The target is the bacterial rRNA methyltransferase AviRa.

Target sequence: MEYKYAMNCNYEDFASGRVLYNVSGVPNFPVRLINEIYGRCLGYSGKKEEICLYDCCCGGGYSLTVLGFLNQGSIARIIASDIDFMMLEIAKRNLSLLSEEGIKRRISELESLYKQYNKESHNEAIKSAKKLLNMIQKEIEVQVFQANAFESIELDVKPDIIITDVPYGNLVDWQGGTGDVSCLLESLKNICSKETVIAVSMNKVQKINTKSFIRLEKQNVGKRKFEIYKLAE

Starting minibinder: MEELWEELEKRIDEYQAKFALGAKIFKEKTEEAKKTAKSGKENLAAAAKLVSMLASSIRRFMPGAGQLEELLKKIEAALKAS

Predicted starting complex, target first:
């Protein structure tokens, strides 16, 4: 895959556990890659601003938070859901960083940790958090709720872009959920408009079979892939 | 040599800090489940559900803490039996 939208630059300010909250043992999506997927989705979208972005398997909200910082010019609203309410506690904390109040609170937390432990990693995190604060240009509206992505989801708006990452392994046992990636895509049908762009990241051996959606793009990235869809005409 | 000891200490602290956040959130949610159970018999099913969801999250939040997961399942069963 060739990068078309995401800059080849240093993304260390988004390193897992530096400023953004993380839980040990949960891998985070690569920063440059998630930003590239968003850029491709925006390219297929009829809208270039006031974007409502949704992730129905948001986990700890890492990817959404990264996108909120890197795409201040286009994203106006972020909606996040996951079946695991404990992950949503992390997601709420991460997504709160997209406000000046939230990122300033995080800076205070890191300053307290630095005073208590005198670790250089905390000082580096404070510097990164101040850079992220300076990236904030507007208040992005954030909504977080618990839902099973394989069931009917109700939203008060139809998202412009849906980006989600499907966990590797047995999809049937995924947090008590049922079905495969095709079933996940079908469950999203009722919240999509003709203009909605959906990107799904998954293990490259997984196959999507759908009559409801047209695939716009497929890209392999190592052992994973992503595919971009819109509703079939 | 001293630089190596400082790096080792920093890595141990970062490791503990990561588990500390997960453990802190876990502790807060177990206290919430406990308070829900104590608020009345009508809330025992809600408390059992919280305990069940906590047990299912152990693998992500505290890898290798199977004994804690078993304890939570025993608590869930006890709440349902009440």
């Amino acid at each position: 895959m060739e990068y078309k939208y995401a800059m080849n630059c240093n993304y260390e300010d988004f390193a897992s556990g530096r400023v953004l909250y993380n839980v040990s043992g949960v891998p985070n999506f690569p920063v440059r890659l998630i930003n590239e997927i968003y850029g491709r989705c925006l390219g297929y979208s009829g809208k270039k601003e006031e974007i409502c972005l949704y992730d129905c398997c948001c986990g700890g909200g890492y990817s959404l938070t990264v996108l909120g910082f890197l795409n201040q010019g286009s994203i106006a609203r972020i909606i996040a859901s996951d079946i695991d309410f404990m992950m949503l506690e992390i997601a709420k904390r991460n997504l709160s960083l997209l406000s000046e109040e939230g990122i300033k609170r995080r800076i205070s937390e890191l300053e307290s940790l630095y005073k208590q432990y005198n670790k250089e990693s905390h000082n580096e995190a404070i510097k990164s958090a101040k850079k992220l604060l300076n990236m904030i240009q507007k208040e992005i509206e954030v909504q977080v709720f618990q839902a099973n992505a394989f069931e009917s989801i109700e939203l008060d708006v139809k998202p412009d872009i849906i980006i989600t990452d499907v966990p590797y392994g047995n999809l049937v046992d995924w947090q008590g959920g049922t079905g495969d990636v095709s079933c996940l895509l079908e469950s999203l049908k009722n919240i999509c408009s003709k203009e909605t762009v959906i990107a799904v990241s998954m293990n490259k051996v997984q196959k999507i079979n759908t009559k409801s959606f047209i695939r716009l793009e497929k890209q392999n990235v190592g052992k994973r892939k992503f595919e971009i869809y819109k509703l079939a005409e | 040599m001293e630089e190596l000891w400082e790096e080792l200490e920093k890595r141990i602290d970062e490791y503990q800090a990561k588990f500390a956040l997960g453990a802190k959130i876990f502790k807060e949610k177990t206290e919430e489940a406990k308070k829900t159970a104590k608020s009345g018999k009508e809330n025992l099913a809600a408390a059992a559900k919280l305990v069940s969801m906590l047990a299912s999250s152990i693998r992500r939040f505290m890898p290798g803490a199977g004994q804690l997961e078993e304890l939570l399942k025993k608590i869930e069963a006890a709440l349902k039996a009440s």

All structures here are computer models, and every effect on binding is predicted from them rather than measured.

## Variant 1: K24E

K24E reverses a charge on helix 2 of the binder. The starting design has no reliable placement on the target, so no partner can be assigned to the original lysine.

The mutation is a predicted gain, and this variant becomes the running best. E24 forms a salt bridge with target R93. A lysine would tend to repel that arginine, so complementary charge probably helps the helix settle against the target.

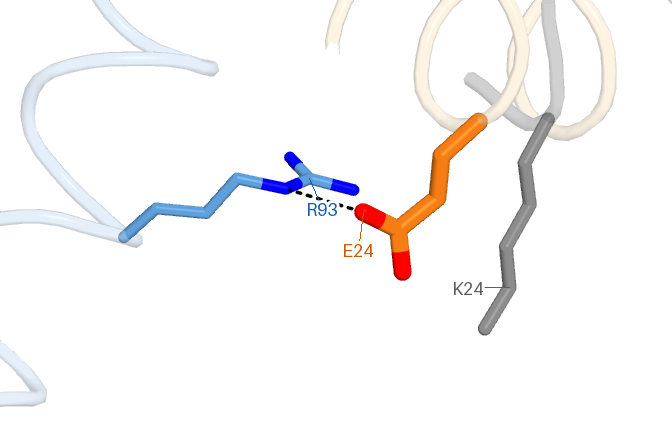
K24E beside target R93, with the old binder laid onto the new pose and the old side chain in gray, the new one in orange and the target in blue. Each close-up shows one of several predicted models, with close polar atoms joined by dashes; only those that persist from model to model count as bonds in the text.

## Variant 2: I25K/R59L

Binder I25, on helix 2, rests against target E89 and R93, while R59, on helix 3, only grazes target S24.

I25K/R59L is strongly disfavored by the calculation, and neither mutation is kept. The binder no longer has a dependable placement. Isoleucine can cover the nonpolar stems of charged side chains, and a lysine there may disturb that packing and repel R93, although R59L could also contribute.

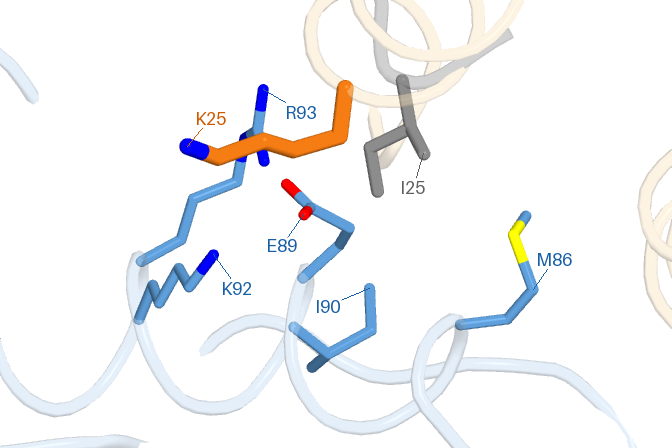
I25K among target M86, E89, I90, K92 and R93, with the variant laid onto the earlier design's pose.

## Variant 3: L50V

L50V shortens a helix 3 side chain that lies against the ring of target F85.

The result is a large predicted loss, so L50 stays. The model cannot place this variant with confidence. Valine is still hydrophobic, but it has less reach and suits a helix less well, and either difference could explain the outcome.

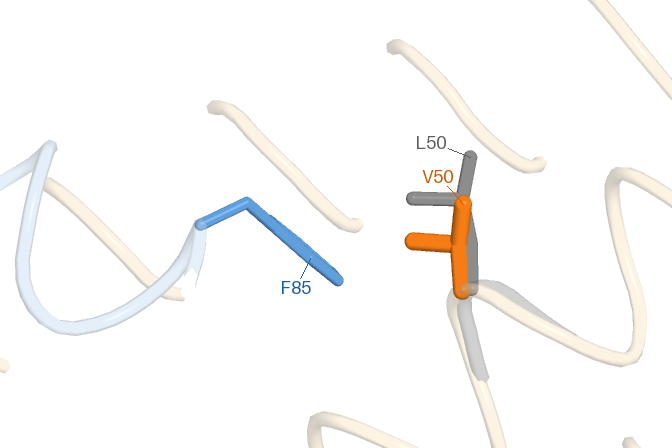
L50V next to target F85, with the variant superimposed on the earlier design's pose.

## Variant 4: A20P

Binder A20 sits early in helix 2 and has no consistent contact with the target.

A20P is predicted to be advantageous and joins K24E in the running best. Proline finds no steady partner either, so contacts do not explain the gain. Its rigid ring, often accommodated near the start of a helix, may help set the local backbone shape.

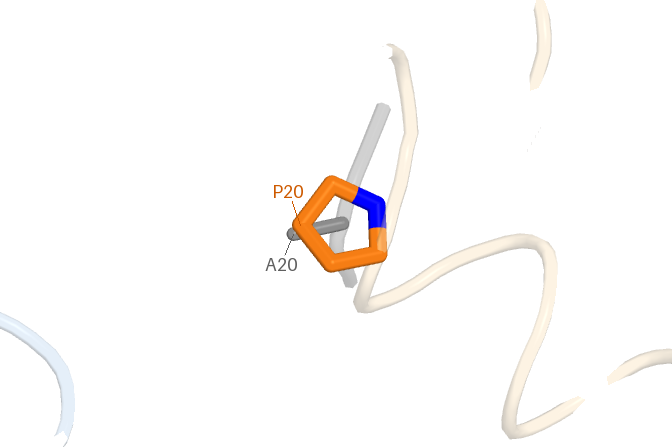
A20P, with no target residue near enough to be drawn.

## Variant 5: Q16M/K29N

Binder Q16, on helix 1, makes no lasting target contact. K29, on helix 2, lies along target F85 and E89 and forms a salt bridge with the latter.

Q16M/K29N is a much poorer predicted binder and is set aside. No trustworthy pose emerges. Asparagine lacks both the charge and the long nonpolar stem of lysine, a plausible cause, though its effect cannot be separated from that of Q16M.

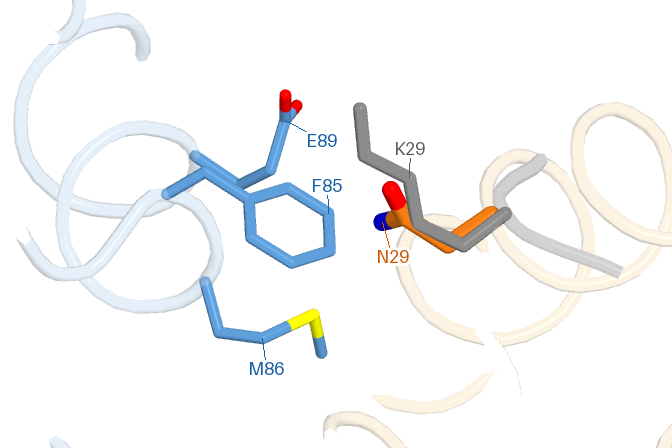
K29N near target F85, M86 and E89, with the variant laid onto the earlier design's pose.

## Variant 6: L21W

Binder L21, on helix 2, nestles against Y21 in a target loop and I90 in a target helix. L21W puts the largest aromatic side chain in its place.

The mutation is predicted to be severely damaging, and the running best is unchanged. The placement of the binder becomes uncertain, perhaps because a broad, rigid indole cannot fit where leucine does.

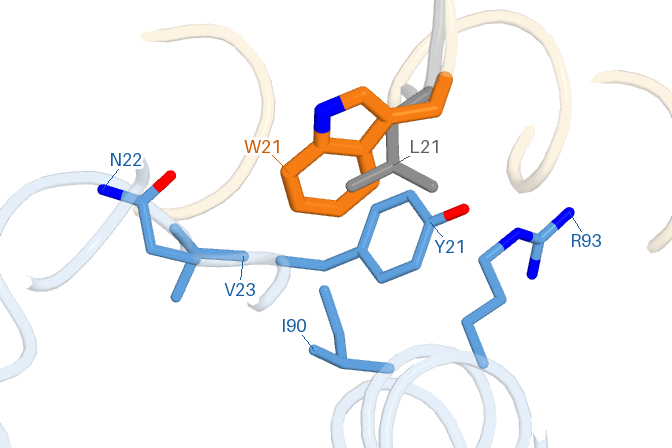
L21W with target Y21, N22, V23, I90 and R93.

## Variant 7: L21Y

L21Y replaces the same leucine, the neighbor of target Y21 and I90, with a single ring bearing a hydroxyl.

This too is a large predicted loss, and leucine is retained. Again there is no reliable pose to inspect. The two aromatic substitutions suggest that the site needs a particular shape as well as nonpolar surface.

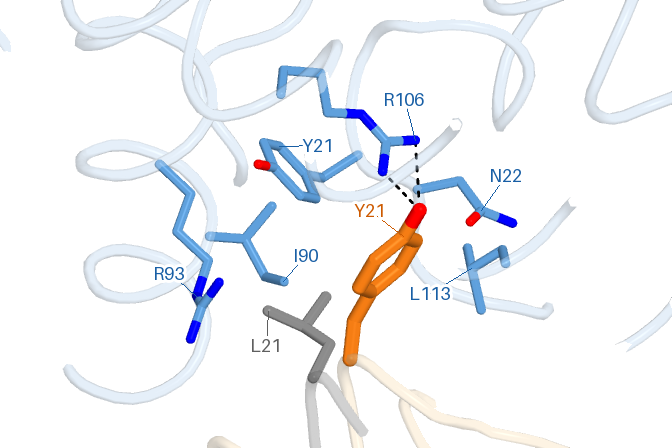
L21Y with nearby target residues, including Y21, N22, I90 and R93.

## Variant 8: L21S/M53Y

L21S/M53Y shrinks the leucine that meets target Y21 and I90, and enlarges a helix 3 methionine that touches target F85.

The calculation strongly disfavors the pair, and both are dropped. The binder lacks a well-defined position. Serine may leave the hydrophobic patch uncovered, tyrosine may crowd F85, or both may happen.

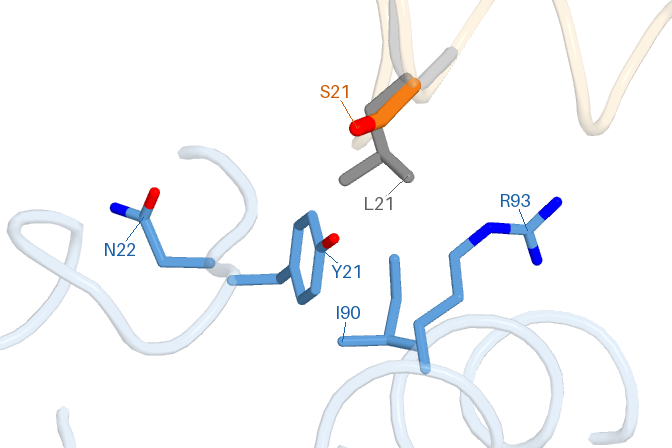
L21S near target Y21, N22, I90 and R93, with the variant superimposed on the earlier design's pose.

## Variant 9: G22V/F61Y

Binder G22, on helix 2, has no regular target partner. F61, on helix 3, sits against the nonpolar target residues V23, M86 and I90.

G22V/F61Y brings a large predicted gain and becomes the running best. V22 reaches target M86, while Y61 contacts target V23, D84, M86 and M87 and forms a hydrogen bond with D84. Elsewhere, binder I25 gains contact with M86 as L54 loses it, binder E28 no longer sits near the like charge of target E89, and binder R60 gives up a backbone hydrogen bond to target S24.

Valine probably improves the enclosure of M86, and tyrosine adds a polar anchor while preserving an aromatic ring. Because they arrive together, neither can take the credit alone.

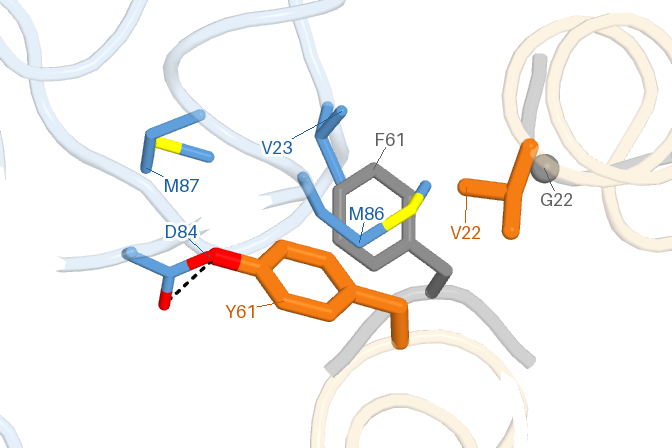
G22V/F61Y with target V23, D84, M86 and M87, with the old binder laid onto the new pose.

## Variant 10: K29E

K29E reverses the charge of the lysine that leans on target F85 and pairs with target E89.

The variant is a poorer predicted binder and is not carried forward. E29 still touches F85 but now places a negative charge beside E89, and binder L50 loses its contact with F85. Trading attraction for repulsion is the likely cost.

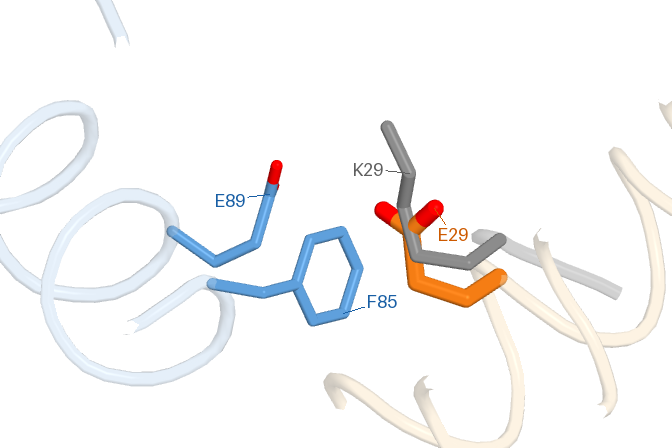
K29E beside target F85 and E89.

## Variant 11: K29G

K29G removes the side chain that meets target F85 and E89 altogether.

The outcome is a predicted loss, so K29 remains. Glycine makes no stable target contact, and binder L50 again parts from F85. A loss without any added repulsion suggests that the lysine itself is useful, although glycine may also loosen the helix.

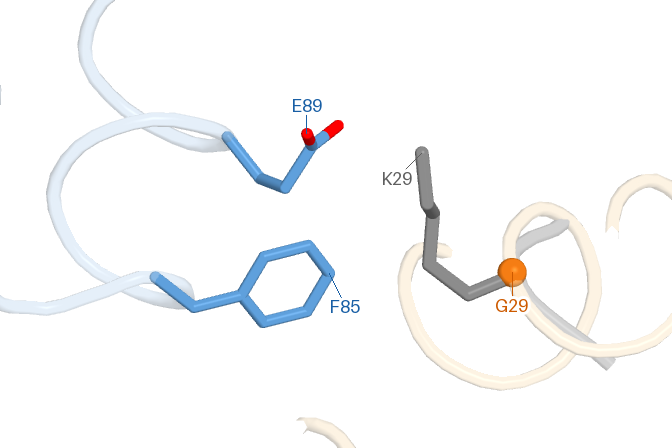
K29G beside target F85 and E89.

## Variant 12: F26L/M53Q

Binder F26, on helix 2, contacts target M86, and M53, on helix 3, contacts target F85.

F26L/M53Q is favored by the calculation, and both mutations enter the running best. L26 has no persistent target contact, whereas Q53 stays against F85 and adds a hydrogen bond to Q146 on a target strand. Glutamine seems suited to this border between nonpolar and polar surface, though the smaller residue at position 26 may also matter.

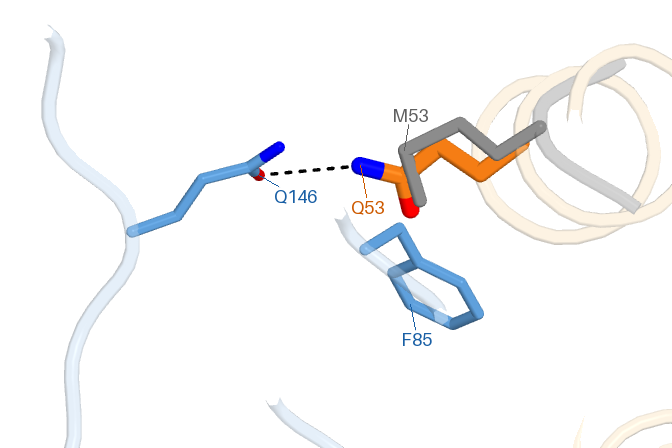
M53Q with target F85 and Q146.

## Variant 13: V22D

V22D puts a carboxylate in place of the helix 2 valine that touches target M86.

The change is predicted to be highly damaging, and valine is kept. D22 forms a hydrogen bond with target S24 instead of covering M86. Binder F19, I25 and L26 gain contacts with target S24, I90 and M86, respectively, and binder K29 is no longer near the like charge of target K92. However, I25 leaves target R93, and Y61 loses its hydrogen bond to target D84. The new contacts apparently cannot make up for these losses and for a charge beside a hydrophobic patch.

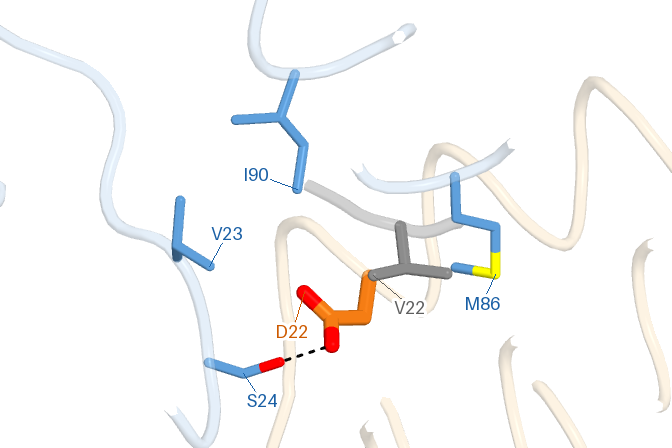
V22D among target V23, S24, M86 and I90.

## Variant 14: Q53M/Y61M

Q53M/Y61M alters two residues on helix 3. Q53 touches target F85 and hydrogen-bonds to Q146, while Y61 lies against target D84, M86 and M87 and hydrogen-bonds to D84.

A large predicted loss follows, leaving the running best as it is. M53 still meets F85, and M61 meets target V23, M86 and M87, but both hydrogen bonds disappear. Binder V22 loses M86 as L54 gains it, I25 reaches target I90, and binder S57 picks up a hydrogen bond to D84. Nonpolar packing seems a poor substitute for side chains that both pack and hydrogen-bond, though the share of each mutation is unknown.

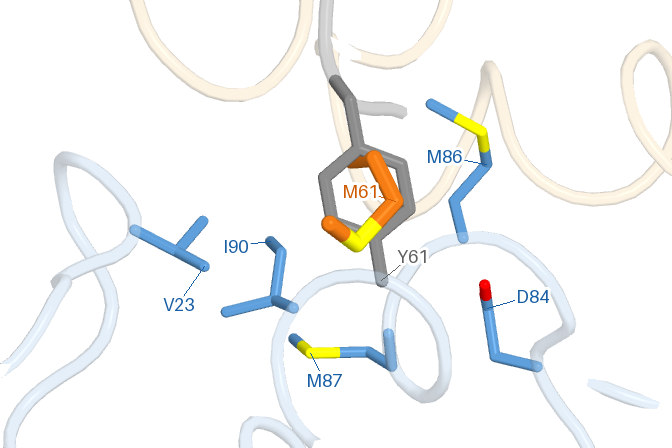
Y61M with target V23, D84, M86, M87 and I90.

## Variant 15: L21F

L21F introduces a purely hydrophobic ring where binder L21 meets target Y21 and I90.

The calculation strongly disfavors it, and L21 stays. F21 keeps both partners and also reaches target V23 and R93, but binder V22 loses target M86 and K29 loses target F85. The ring may push helix 2 out of its best seating, which would also fit the tryptophan and tyrosine results. Extra contacts at one position need not improve the whole interface.

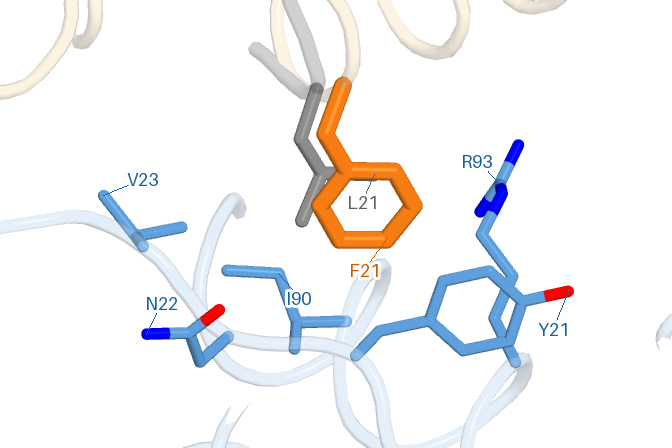
L21F with target Y21, N22, V23, I90 and R93.

## The final design and what the target favors

The best design overall is variant 12, which carries A20P/G22V/K24E/F26L/M53Q/F61Y. It is a far better predicted binder than the start, and its interface is modelled with confidence.

Final sequence: MEELWEELEKRIDEYQAKFPLVAEILKEKTEEAKKTAKSGKENLAAAAKLVSQLASSIRRYMPGAGQLEELLKKIEAALKAS

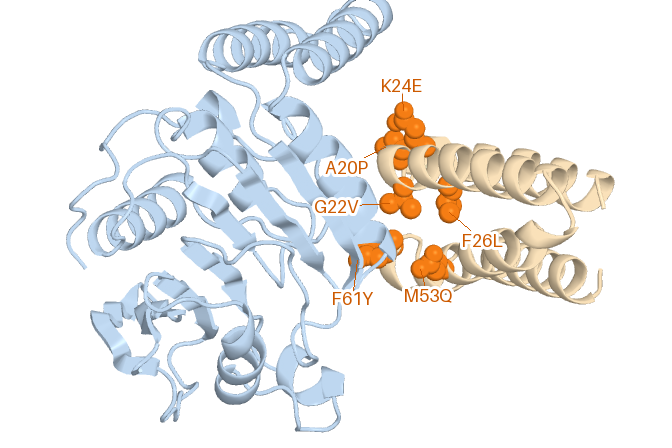
The final complex, with the target in pale blue, the binder in pale orange and the side chains that differ from the start as orange spheres.

The predictions favor a binder whose helices 2 and 3 cover the hydrophobic target residues F85, M86 and I90 with closely fitted side chains. Leucine at binder position 21 meets target Y21 and I90. Binder V22 and I25 supply compact aliphatic groups around M86, joined by S57, while L50 and L54 cover F85.

Around this patch, the favored side chains combine packing with a polar interaction: lysine at 29 for target E89, glutamine at 53 for target Q146, and tyrosine at 61 for target D84, which also pairs with binder R60. The evidence for positions 25, 53 and 61 comes only from paired mutations. Acidic residues suit the approach to target R93: glutamate is favored over lysine at 24, although binder E28 makes that salt bridge in the final model. Proline at 20 appears to help indirectly.

The predictions argue against aromatic rings at binder position 21, aspartate at 22, shortening L50 to valine, and removing or reversing the positive charge at 29.